# Side-chain swaps in a minibinder for a Curtobacterium metallo-endopeptidase

The target is an ImmA/IrrE family metallo-endopeptidase from an unclassified Curtobacterium.

Target sequence: MKDLIALAASYGVRIVYCHIDDANGFYDVEDSAVKVDISLTPDEKRSVIAHELGHVHHGHTCGGVHNSRIERQARAYAAYLLVHPIDYAAAERVSADAFHIAEELGVTVELIDDYRAMCIQRLGERTYGRSPRGHLTNDLARALS

Starting binder sequence: SNWNEAKQEEMEERVGKKAIERMKEHNIKAMSKEELAALGEKYFKQLFAEFIKEEKVDLSERALELILGQALYMFLDEVNNAYDLAQ

All structures here are computed, and every outcome is inferred from them rather than measured.

## Tyr73Asp/Asp84Phe

What does Tyr73Asp/Asp84Phe do in the binder's third helix?

It is predicted to be very harmful, so the starting design remains the parent. Tyr73 lies against the target's Ala76 and Met118, whereas Asp73 only grazes its Arg126, and the pose shifts. Position 84 has little contact either way, so trading a ring for a charge beside nonpolar residues is the likelier cause.

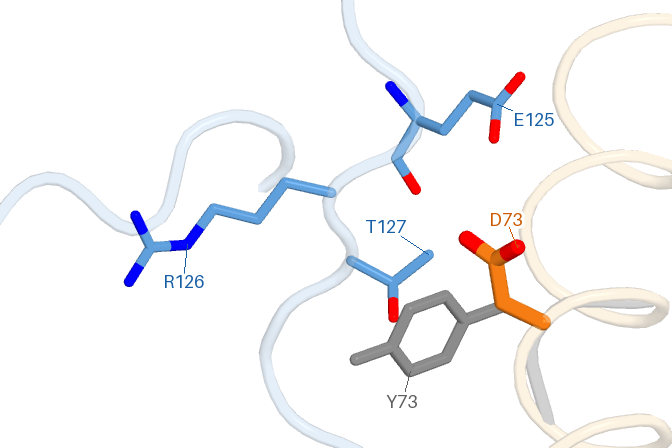
Tyr73Asp, with the old binder laid onto the new pose: old side chain gray, new one orange, and target Glu125, Arg126 and Thr127 blue. Each close-up shows one of several predicted models, with close polar atoms joined by dashes; the text follows the consensus of the predictions, so the two can differ.

## Lys24Trp/Leu72Phe

How do the two added rings of Lys24Trp/Leu72Phe fare?

The variant comes out far behind in the prediction. In helix 1, Trp24 rests on the target's Asp139 and Ala143 but cannot form lysine's salt bridge to Asp139. Phe72, like leucine, only brushes target Arg122. Hydrogen bonds to the target's Tyr80 and Tyr115 also disappear, so the cost may extend beyond the salt bridge.

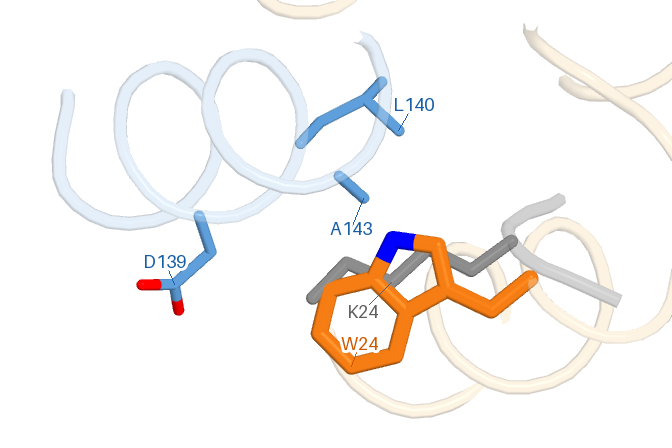
Lys24Trp beside target Asp139, Leu140 and Ala143.

## Asn81Gly/Asp84Ile

Does Asn81Gly/Asp84Ile matter near the end of helix 3?

It is predicted to be harmless, and the parent stays. Gly81 gives up asparagine's hydrogen bond to the backbone of target Gly129, and Ile84 finds no lasting partner. That bond appears dispensable.

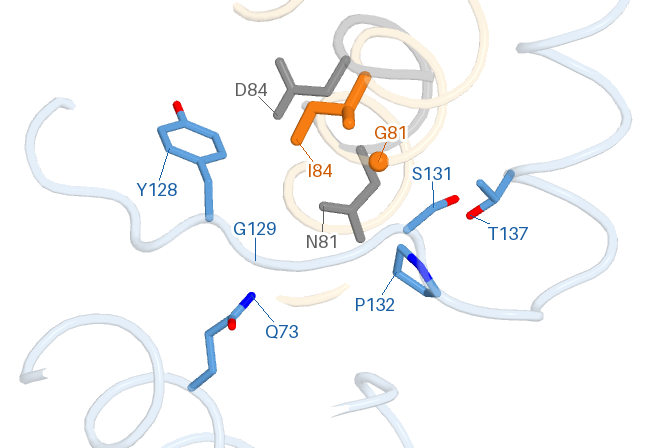
Asn81Gly/Asp84Ile near target Tyr128, Gly129 and Thr137.

## Glu13His/Phe75Glu

What follows from Glu13His/Phe75Glu, in helices 1 and 3?

The modelled interaction gets weaker. His13 lacks glutamate's hydrogen bond to target His135, while Glu75 puts a charge where phenylalanine skimmed the target's nonpolar Leu136. Binder Glu78 also loses a hydrogen bond to target Thr137. Either swap could be responsible, and neither is kept.

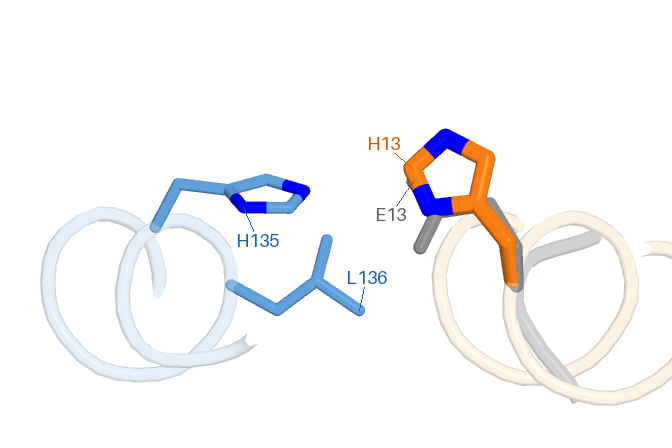
Glu13His with target His135 and Leu136.

## Ala37Leu/Ile67Val

How does the all-nonpolar pair Ala37Leu/Ile67Val compare with the parent?

It is predicted to be helpful and becomes the new parent. Leu37, in helix 2, just reaches target Tyr128, where alanine had no lasting contact. Val67, in helix 3, sits against target Pro85 as isoleucine did. These small differences do not clearly explain the gain.

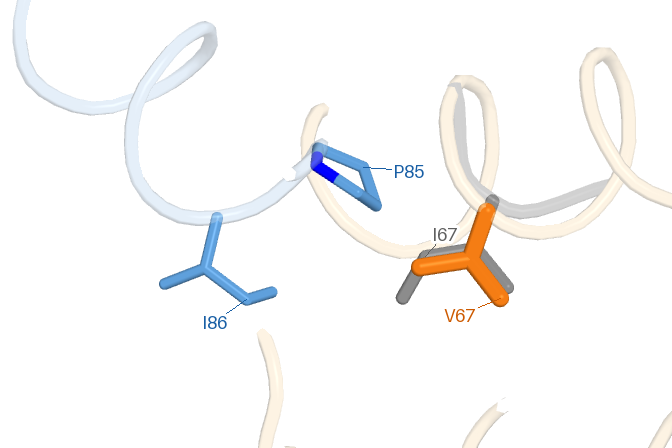
Ile67Val beside target Pro85 and Ile86.

## Leu37Ala/Leu66Asp

What happens with Leu37Ala/Leu66Asp?

It is predicted to be severely damaging, and the binder can no longer be placed reliably. In the parent, Leu66 of helix 3 nestles against the target's Tyr88 and Ala89. Since Ala37 merely restores the starting residue, the probable culprit is aspartate, whose charge is costly to bury on a nonpolar patch.

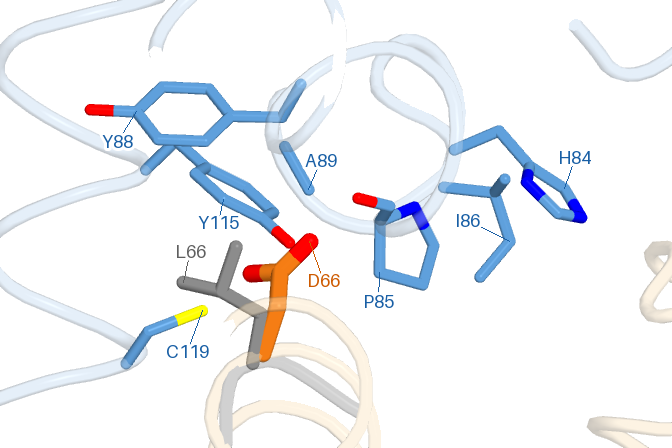
Leu66Asp, laid onto the parent's pose, near target Pro85, Tyr88 and Ala89.

## Arg62Lys/Ala63Leu

How does Arg62Lys/Ala63Leu play out early in helix 3?

The variant is far inferior by the score. Lys62 preserves the salt bridge to target Glu92, and Leu63 presses on target Pro85 and Ile86, in a region alanine hardly touched. However, binder Leu59 leaves target Ile86, and binder Leu66 leaves target Ala89. The larger residue may crowd its neighbours, though the lysine could also contribute.

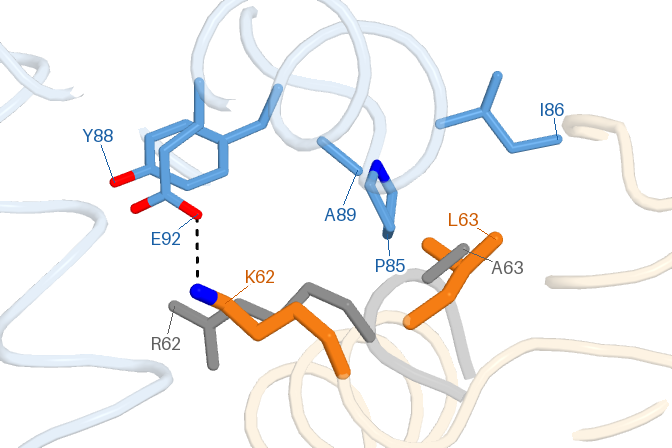
Arg62Lys/Ala63Leu with target Pro85, Ile86, Ala89 and Glu92.

## Leu59Phe/Leu72Val

What if Leu59Phe/Leu72Val enlarges one leucine and shrinks another?

It comes out behind in the prediction. Phe59, in a loop, keeps the contact with target Ile86, and Val72 makes only a glancing one with target Arg126. Binder Glu12 and Gln70 lose their hydrogen bonds to target Tyr80 and Tyr115, which may outweigh new packing by binder Leu66 and Val67.

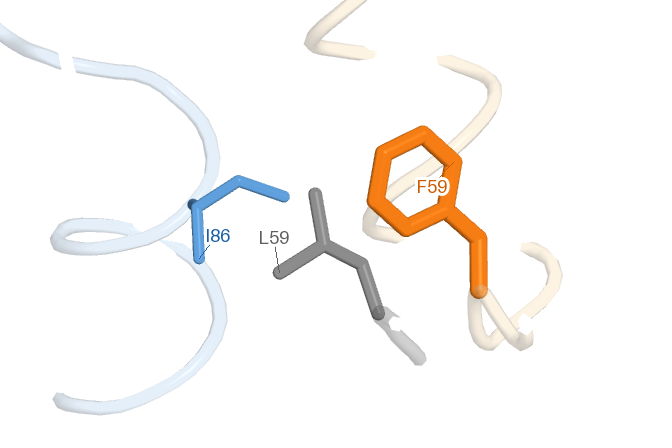
Leu59Phe beside target Ile86.

## Lys17Glu/Leu36Arg

Do the charge changes of Lys17Glu/Leu36Arg make a difference?

They are predicted to be tolerated, with no gain, and the parent stays. Position 17 remains at the fringe, near target Leu136. Arg36, in helix 2, drops leucine's contact with target Leu144, apparently at little cost.

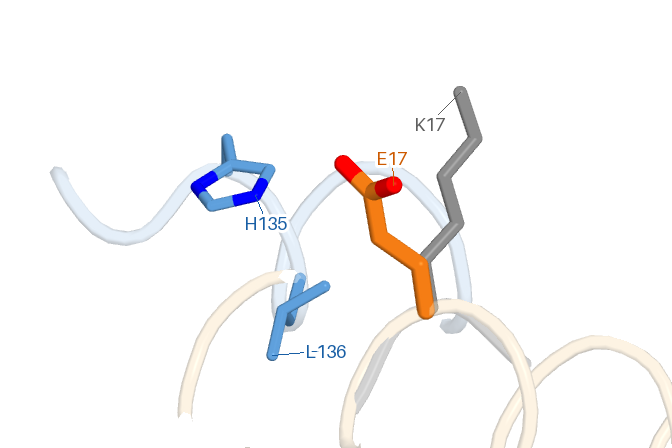
Lys17Glu near target His135 and Leu136.

## Gln70His/Ala82Asp

What does Gln70His/Ala82Asp bring to helix 3?

The modelled interaction gets stronger, and both swaps enter the parent. His70 loses glutamine's contact with target Met118 but still lies against Tyr80 and Pro85 and hydrogen-bonds to Tyr115, roles that suit a polar ring. Asp82 keeps alanine's contacts with target Leu140 and Ala141 and adds a hydrogen bond to Asn138. Binder Asp77 also gains one to target His57. Neither swap can be credited alone.

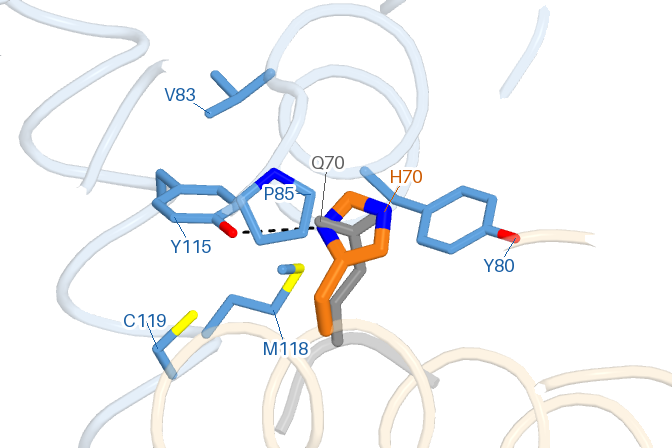
Gln70His among target Tyr80, Pro85, Tyr115 and Met118.

## Leu66Glu/Leu76Phe

How does the parent respond to Leu66Glu/Leu76Phe?

The pair is predicted to be very harmful and yields no trustworthy pose. Leu76 had no stable contact, whereas Leu66 covered the target's Tyr88 and Ala89. Phe76 may play a part, but the similar result with Asp66 suggests that this patch rejects acidic side chains.

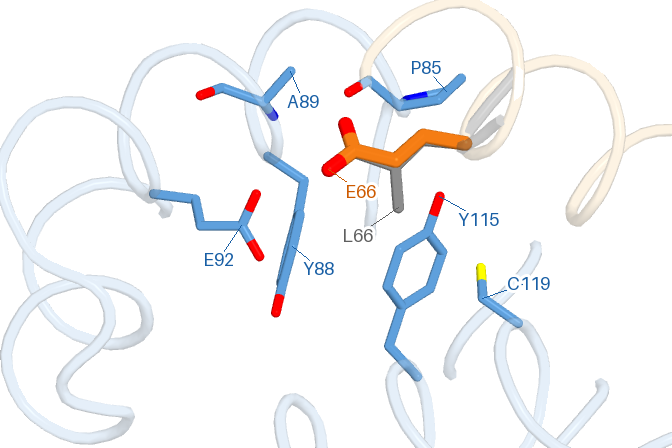
Leu66Glu, laid onto the parent's pose, near target Tyr88, Ala89 and Glu92.

## Met74Pro/Asp82Leu

What comes of Met74Pro/Asp82Leu, which puts a proline inside helix 3?

It is predicted to be advantageous and becomes the parent. Pro74 keeps methionine's contact with target Tyr80 but not Tyr77, and Leu82 holds none of aspartate's contacts. The binder settles differently: its Phe48 meets target Leu140, and its Glu61 and Glu65 reach target Thr137. Meanwhile its Ile20, Lys24 and Ile28 release target Leu140, Ala143 and Leu144. Proline tends to bend helices, so the gain may come from this rearrangement, although the two swaps are not tested separately.

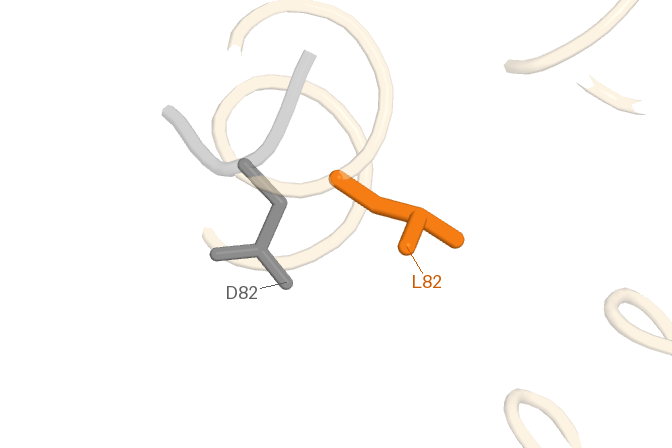
Asp82Leu, with the old binder laid onto the new pose and no target residue close enough to draw.

## Lys17Glu/Glu25Gln

Does Lys17Glu/Glu25Gln in helix 1 change anything?

The variant comes out about level in the prediction and is not kept. Neither position engages the target before or after, and a new contact between binder Ala49 and target Leu144 brings no evident benefit.

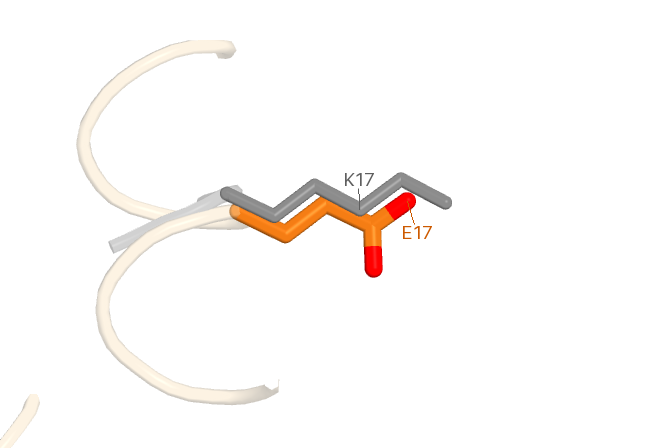
Lys17Glu, with no target residue near enough to show.

## Lys53Ala/Leu85Ile

What is the effect of Lys53Ala/Leu85Ile?

It is predicted to be harmless, leaving the parent in place. Ala53, in helix 2, loses lysine's contact with target Leu144, which therefore seems to matter little. Position 85 stays off the interface.

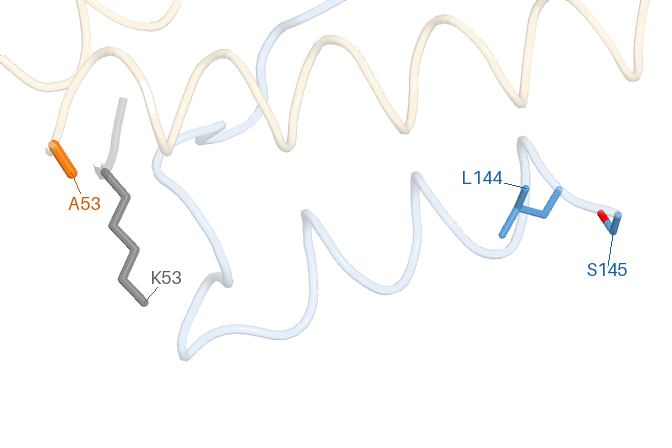
Lys53Ala near target Leu144 and Ser145.

## Gly69Trp/Asp77Gln

How does helix 3 take the added bulk of Gly69Trp/Asp77Gln?

The modelled interaction stays about as strong, and the parent is retained. Both old residues touched the target only lightly. Trp69 now leans on its Ile120, while Gln77 lies along Tyr128 to Ser131 and hydrogen-bonds to the Gly129 backbone. The pose shifts, however, taking binder Phe48 off target Leu140 and binder Glu61 off target Thr137, so gains and losses may cancel.

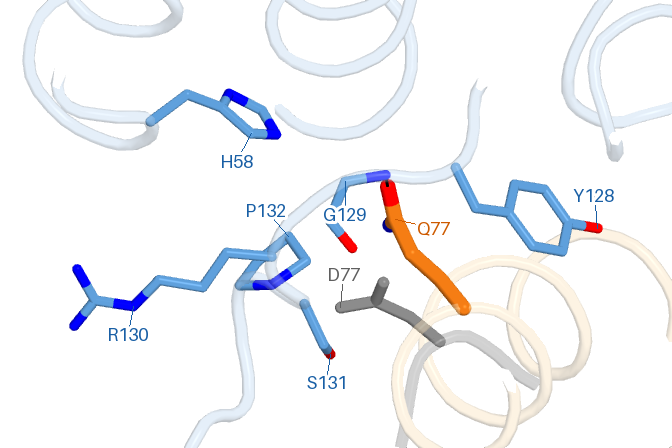
Asp77Gln, with the old binder laid onto the new pose, near target His58 and Tyr128 to Pro132.

## Lys17Glu/Leu85Ile

What about combining two earlier swaps as Lys17Glu/Leu85Ile?

The combination is predicted to be tolerated but no better, so it is not carried forward. Neither site has a lasting target contact. Binder Tyr73 loses its hydrogen bond to target His58 without apparent penalty.

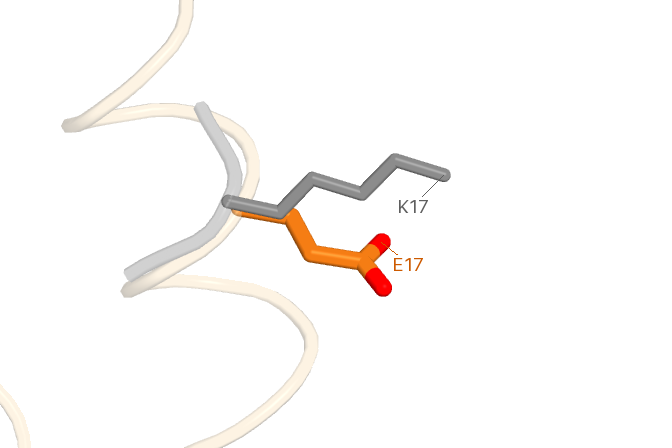
Lys17Glu, with no target residue within drawing range.

## The resulting design

Which design ranks best overall?

It is the parent formed by Met74Pro/Asp82Leu, which differs from the start by Ala37Leu/Ile67Val/Gln70His/Met74Pro/Ala82Leu. It is far superior to the start by the score, and its interface is predicted with confidence.

Final binder sequence: SNWNEAKQEEMEERVGKKAIERMKEHNIKAMSKEELLALGEKYFKQLFAEFIKEEKVDLSERALELVLGHALYPFLDEVNNLYDLAQ

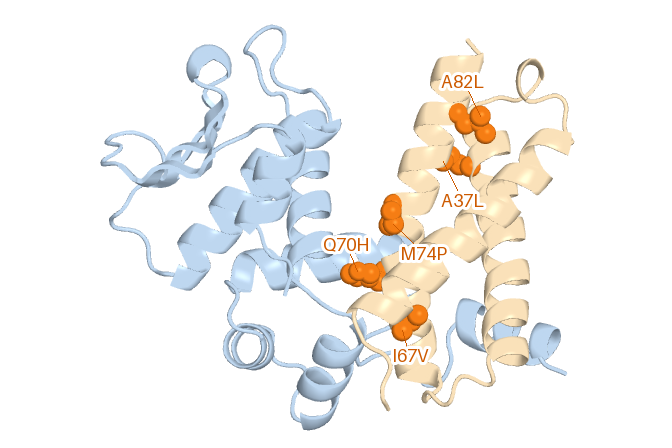
The whole final complex, with the target pale blue, the binder pale orange and the side chains that differ from the start as orange spheres.

What does this target want from a binder?

The predictions favor an interface carried mainly by helix 3, though paired swaps make each position's role an inference. Nonpolar Leu66 and Val67, with Leu59 in the preceding loop, cover the target's Pro85, Ile86, Tyr88 and Ala89. Aromatic Tyr73 lies across target Ala76, Tyr77, Tyr80 and Met118. Around this core, binder His70 and Glu12 hydrogen-bond to target Tyr115 and Tyr80, and binder Arg62 offers a positive charge to target Glu92. In the pose favored with Pro74 and Leu82, binder Lys45, Phe48 and Glu65 meet target Asp139, Leu140 and Thr137 with a salt bridge, nonpolar packing and a hydrogen bond, respectively.

The predictions disfavor variants that put an acid at binder position 66 or 73, add bulk at 63 alongside Lys62, or lose the hydrogen bonds to target Tyr80 and Tyr115. The swaps tried at peripheral binder positions 17, 25, 53 and 85 change little, and extra contacts need not help when they displace existing ones.